The target is a DUF2203 family protein from Chloroflexota, possibly a single domain of it: MTRYFTLEEAQELVNWLEEIFNGLSKLLKRLDELNDNIEQLENPVISNGLDDVVTQRIESMEQELSQTLTKINEQIQTVHQRGILVKSIQNGLVDFPYIFEDREVYLCWHSGEQEIKYWHEIDTGFPGRKPL

The starting binder is a nanobody: QVQLQESGGGLVQAGGSLRLSCAASGQTSSLKAMGWFRQAPGKEREFVALIMLSRGFTYYADSVQGRFTISRDNAETTVYLQMNSLKPEDTAVYYCAASTHLGALLPLDYDYWGQGTQVTVSS

Predicted structure:
Amino acid sequence: MTRYFTLEEAQELVNWLEEIFNGLSKLLKRLDELNDNIEQLENPVISNGLDDVVTQRIESMEQELSQTLTKINEQIQTVHQRGILVKSIQNGLVDFPYIFEDREVYLCWHSGEQEIKYWHEIDTGFPGRKPL
Amino acid sequence: QVQLQESGGGLVQAGGSLRLSCAASGQTSSLKAMGWFRQAPGKEREFVALIMLSRGFTYYADSVQGRFTISRDNAETTVYLQMNSLKPEDTAVYYCAASTHLGALLPLDYDYWGQGTQVTVSS
Repeated sequence: MTRYFTLEEAQELVNWLEEIFNGLSKLLKRLDELNDNIEQLENPVISNGLDDVVTQRIESMEQELSQTLTKINEQIQTVHQRGILVKSIQNGLVDFPYIFEDREVYLCWHSGEQEIKYWHEIDTGFPGRKPL
Repeated sequence: QVQLQESGGGLVQAGGSLRLSCAASGQTSSLKAMGWFRQAPGKEREFVALIMLSRGFTYYADSVQGRFTISRDNAETTVYLQMNSLKPEDTAVYYCAASTHLGALLPLDYDYWGQGTQVTVSS
């Protein structure tokens, strides 16, 4: 069952959402770092082969990749459990179900915006957003 | 520009198996991950699995963990989804997707999409 927000309810969650997305940004950066480090250790030009130390380092980084992806998914689920829709992690896009003139639409928030100022039709997404 | 071509969909009985393929062509050197999503009628497109192209690290949705295996061809940018112990609720259009980012768990985080292939699991 869809939870609908008032504008006031959604505005009260903006600071919390910004904290969530700041954390997600750090987790995404950590994924890139881990992948780059693994690629360097496996590059035949840079590494003449794998010994037990290099193998153990790669295995530890792959475990952290898995843990990092799990943390990202958990953060997304925390937002979804409040009835808020995460549309993009990379672009920081969030939608709130909203009733406007007896129609279901979305209030639209983009990470970095200090308040919710936009809405869009369900089928137009962020590119079709309009000011309130 | 990257093009993705899925194949391998079809009709299968519950408990059966099916293997999907996705061939990537074009400027594939920029890709960091490839994955599978699925969409049942009347539902949103949902994440199924991804593989990181650098080392073949895999990550799965809980609903398919232990039943589906994503893999890749080392020589080509072709990704496979082996689907075992299929259930009627696995019925969906399956989409291959590719991203220039690693943390792509949502559809809008993927840069390239295939046309989709139908998988139907009969009871």

We number each chain sequentially, without an antibody numbering scheme. Every structure and binding outcome is computed rather than measured.

The site combines a helical surface with a strand and the loop that follows. The binder's CDR2 lies on the helices, covering target L65 and L69 and forming salt bridges to target E42 and E62. Its CDR3 reaches from the helices to target V86 through Q90. Our starting design is the current lead until a mutant beats it.

## Mutant 1: positions 105 and 106

The predicted binding outcome for L105->M and L106->W, compared with the current lead, is a large loss. The tryptophan gains a hydrogen bond to the backbone of target V86. But the methionine only grazes target I72, where leucine rested on both I72 and N73, and binder D109 stops packing against target I89. The bulk may disturb how CDR3 sits.

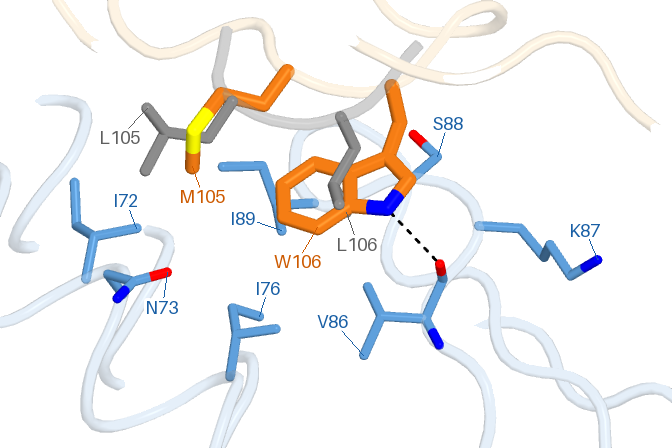
L105->M and L106->W near target I72 and V86, with old side chains gray, new ones orange and target residues blue. These views use one predicted model apiece and draw its polar contacts as dashes; the text follows the consensus of the predictions, so the two can differ.

## Mutant 2: positions 33 and 102

Once A33->V and L102->F are in the sequence, predicted affinity is higher. Neither residue at 33 steadily touches the target. The phenylalanine keeps target N35 and trades L31 for D32, while the backbone of binder G103 gains a hydrogen bond to target Q90. We cannot divide the credit, and both replacements enter the current lead.

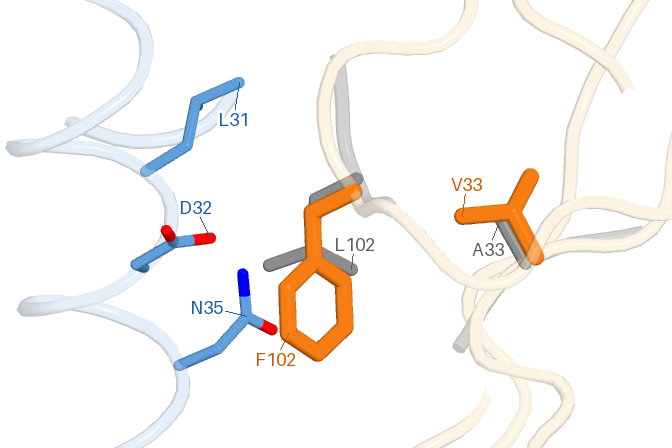
A33->V and L102->F, with target L31, D32 and N35.

## Mutant 3: positions 105 and 108

Edited by L105->Y and L108->R, the binder is expected to bind much less strongly. Arginine lies against target K87 as leucine did, bringing like charges together. Tyrosine hydrogen-bonds to target N73 but leaves L69 and I72, plausibly a poor trade for hydrophobic packing.

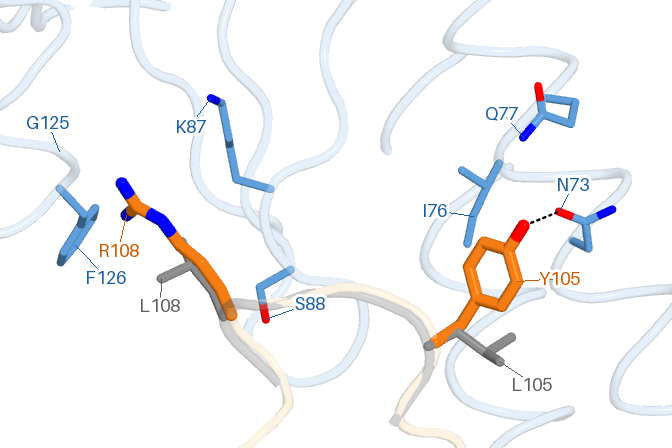
L105->Y and L108->R, with target N73, I76 and K87.

## Mutant 4: positions 57 and 59

The mutant with F57->N and Y59->I, modelled on the target, seems a weaker binder. Asparagine hydrogen-bonds to target S66 but gives up phenylalanine's packing on E62 and L69. Isoleucine still covers target L69, though it cannot make tyrosine's hydrogen bonds to T70. Either replacement could be responsible.

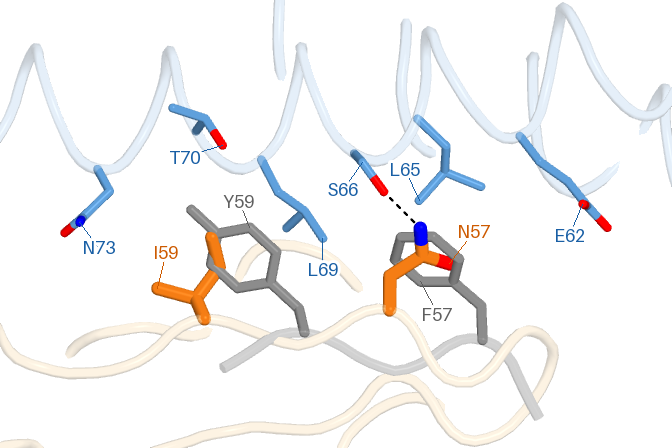
F57->N and Y59->I, with target L65, S66, L69 and T70.

## Mutant 5: position 57

For F57->V alone, the computed outcome is a gain. Valine keeps target E62 and L65 and releases S66 and L69. Binder M52 now packs against target L65 and L69, so a compact hydrophobic side chain may let its neighbor settle onto the helix. We carry V57 forward.

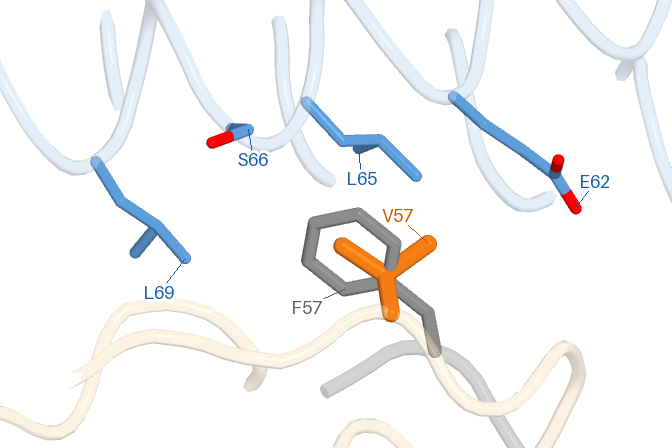
F57->V, with target E62, L65, S66 and L69.

## Mutant 6: position 55

With R55->Y in place, affinity is predicted to be lower. Arginine formed salt bridges with target E42 and E62. Tyrosine instead lies along the helix from target N35 to E42, hydrogen-bonding to its backbone. Apparently those contacts do not repay the lost charge pairing.

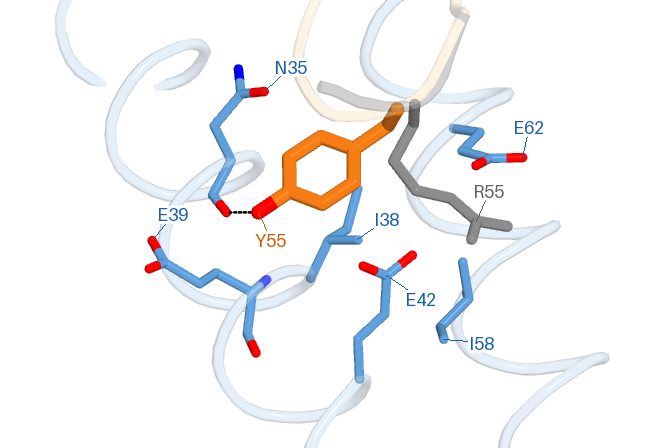
R55->Y, with target N35, E39, E42 and E62.

## Mutant 7: positions 59 and 105

If we make Y59->E and L105->A, the binder is expected to hold less strongly. Glutamate loses target T70 and puts a charge beside hydrophobic L69. Alanine touches target I89 but leaves I72, N73 and I76, which leucine covered. Both replacements remove nonpolar surface, a likely cost.

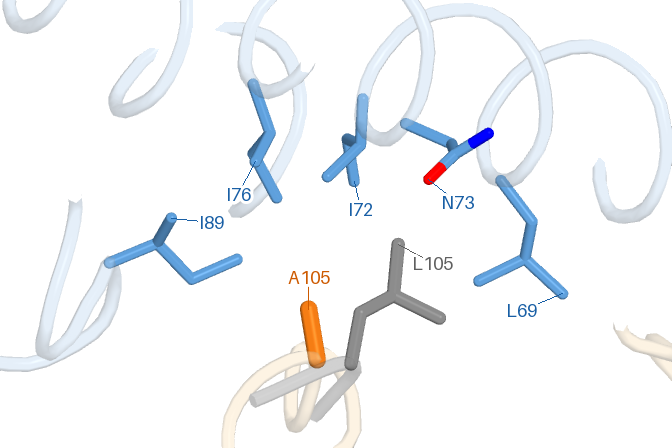
L105->A, with target I72, N73, I76 and I89.

## Mutant 8: positions 102 and 108

In the model, the mutant with F102->D and L108->Y looks like a weaker binder. Tyrosine keeps leucine's contacts with target K87 and S88. Aspartate hydrogen-bonds to target N35, but it puts a negative charge near D32 where there was a neutral ring. Repulsion is a reasonable suspect.

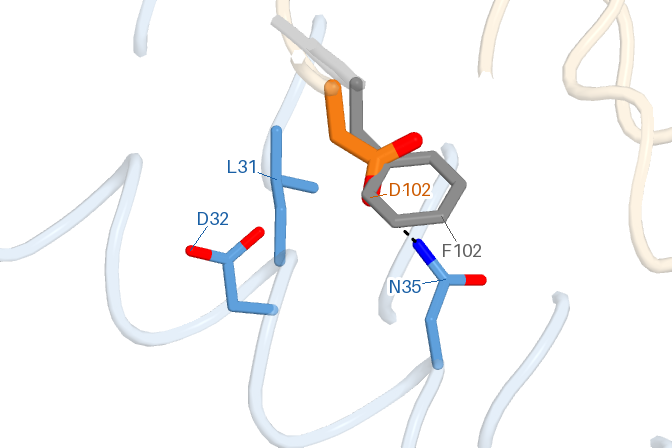
F102->D, with target L31, D32 and N35.

## Mutant 9: positions 108 and 109

Pairing L108->Y with D109->L gives a large predicted loss. The model cannot place this mutant reliably, so we have no new contacts to read. Aspartate hydrogen-bonded to target S88 and the backbone of I89 and Q90, which a leucine side chain cannot do. Since Y108 kept its contacts in the previous mutant, suspicion falls on 109.

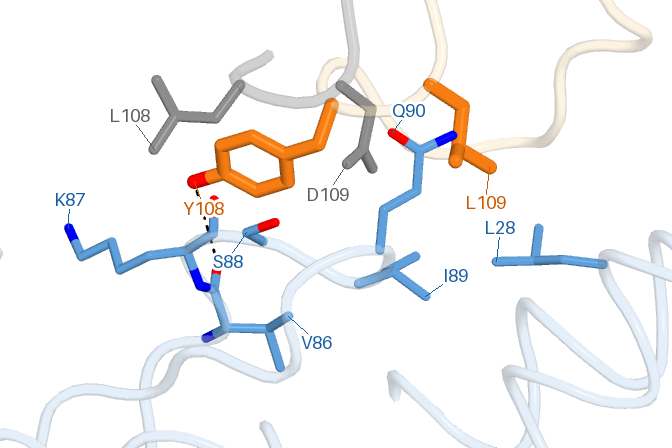
L108->Y and D109->L, with target K87, S88, I89 and Q90.

## Mutant 10: positions 102 and 109

Once F102->Y and D109->N are in, computed affinity is far lower. Tyrosine gains a hydrogen bond to target E39 but leaves L31. Asparagine, despite its similar shape, loses aspartate's hydrogen bonds and only brushes target I89 and Q90. That loop's backbone NH groups probably prefer a charged carboxylate.

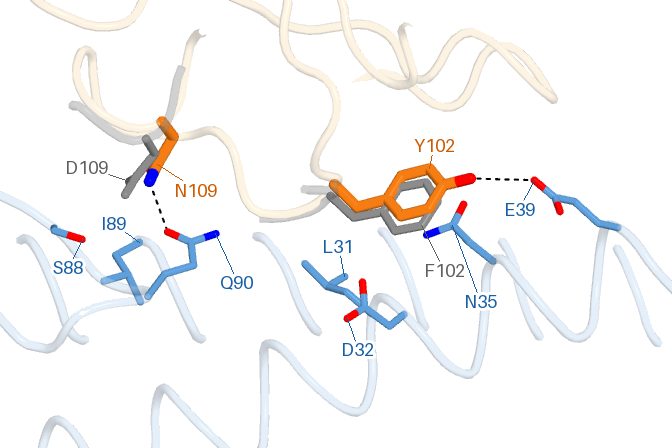
F102->Y and D109->N, with target L31, E39 and S88 through Q90.

## Mutant 11: positions 55 and 59

Given R55->K and Y59->K, the binder is predicted to bind less strongly. K55 preserves the salt bridges to target E42 and E62, and K59 still touches target L69 and hydrogen-bonds to T70. The contacts offer little explanation, though losing the ring at 59 may matter.

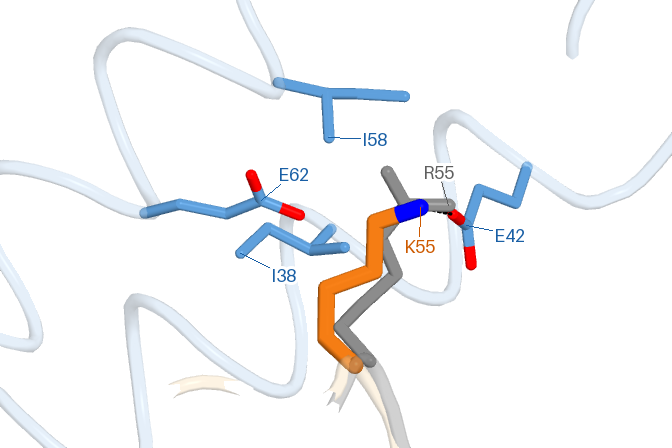
R55->K, with target I38, E42 and E62.

## Mutant 12: position 59

The modelled Y59->F mutant is seemingly no different as a binder. Phenylalanine keeps target L69 and T70 and also touches N73, suggesting that the hydroxyl is dispensable. The current lead keeps tyrosine.

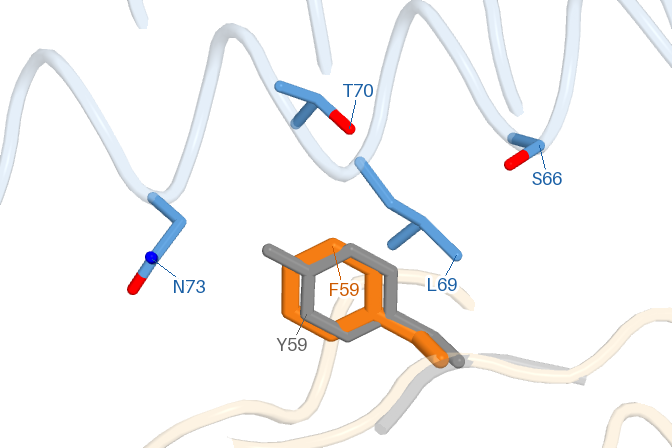
Y59->F, with target L69, T70 and N73.

## Mutant 13: positions 55 and 101

The predicted outcome for R55->N and H101->F is a gain. Asparagine abandons the salt bridges and hydrogen-bonds to target N35. Where histidine touched only target Q90, phenylalanine also reaches L28 and I89. That hydrophobic packing may drive the gain, but neither replacement is tested alone. Both join the current lead.

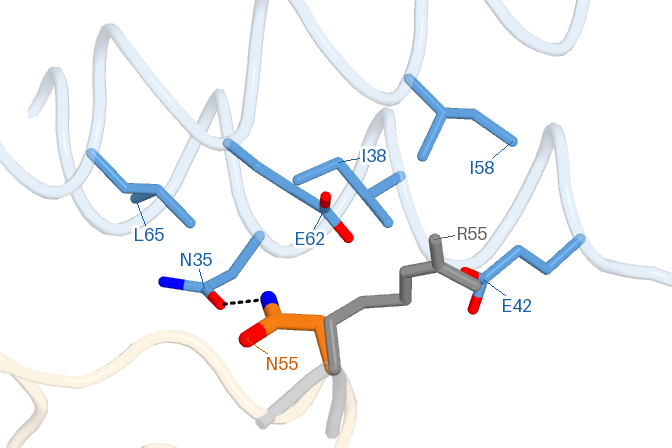
R55->N, with target N35, E42 and E62.

## Mutant 14: positions 59 and 101

With Y59->T and F101->Y, expected affinity is far lower. Threonine keeps target L69 but loses T70. Tyrosine at 101 retains only target Q90, as histidine did, perhaps because its hydroxyl fits poorly against L28 and I89.

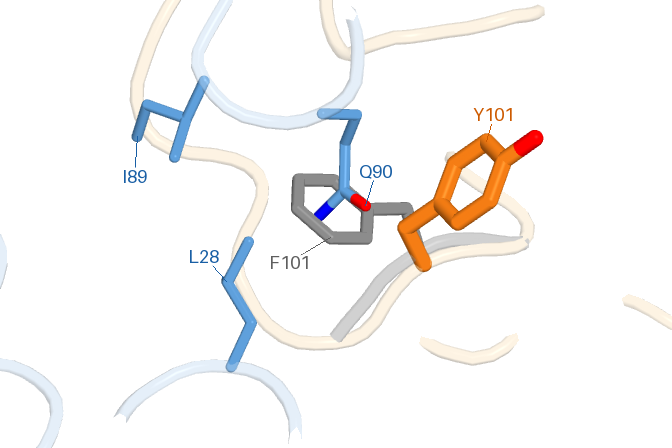
F101->Y, with target L28, I89 and Q90.

## Mutant 15: positions 59 and 109

If we introduce Y59->L and D109->N, the binder is predicted to bind much less strongly. Leucine keeps target L69 and T70 and adds N73. Asparagine again loses the hydrogen bonds to target S88, I89 and Q90, and binder F101 slips off I89. The repetition points toward 109.

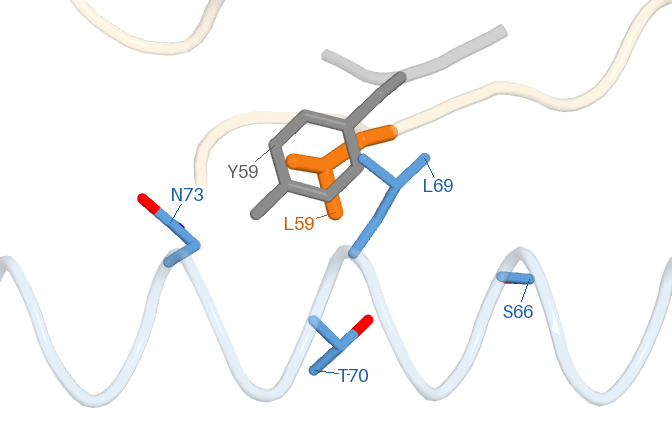
Y59->L, with target L69, T70 and N73.

## Mutant 16: positions 54 and 103

The modelled mutant with S54->Y and G103->W appears to be a weaker binder. Tyrosine, like serine, hardly meets the target. Tryptophan packs against target L28, L31, L69, I72, I89 and Q90, far beyond glycine's light touch. Yet binder F101 loses target L28 and I89, and binder M52 loses L69, so the ring may be crowding out its neighbors.

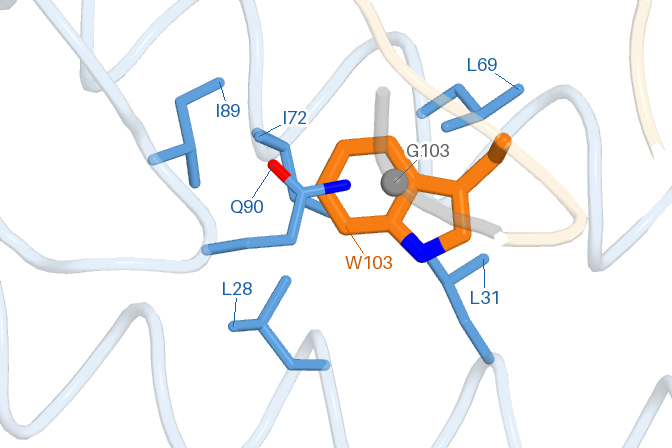
G103->W, with target L28, L31, L69, I72 and I89.

## What this target wants

The best design is mutant 13, which carries A33->V, R55->N, F57->V, H101->F and L102->F and is predicted to bind far better than the start: QVQLQESGGGLVQAGGSLRLSCAASGQTSSLKVMGWFRQAPGKEREFVALIMLSNGVTYYADSVQGRFTISRDNAETTVYLQMNSLKPEDTAVYYCAASTFFGALLPLDYDYWGQGTQVTVSS

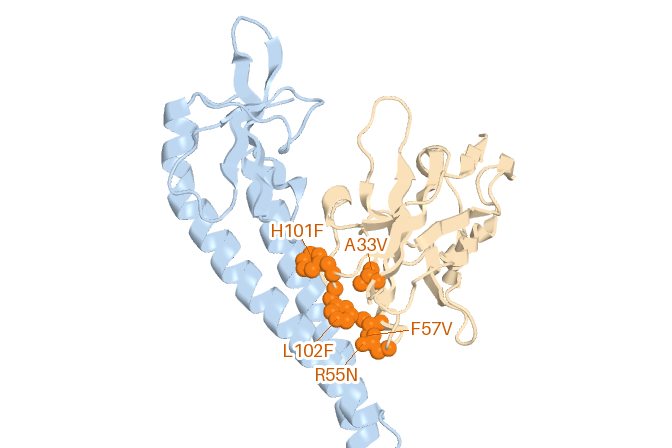
The final complex, with the target pale blue, the binder pale orange and side chains that differ from the start as orange spheres.

In CDR3, the predictions favor aspartate at 109, hydrogen-bonded to the target's S88 to Q90 segment. Every mutant lacking it fares far worse, though each carries another replacement too. They favor phenylalanine at 101 against target L28 and I89, and at 102 against L31 and N35. Leucines at 105, 106 and 108 cover target I72 and the strand, and glycine at 103 seems to leave useful room.

In CDR2, the predictions favor a small hydrophobic residue at 57, with M52 on target L65 and L69, and an aromatic ring at 59 over L69 and T70. Asparagine at 55 serves alongside F101, so the salt bridges appear optional.

The predictions discourage like charges near target D32 or K87, polar groups on the hydrophobic patches, and bulk that wins contacts at its neighbors' expense.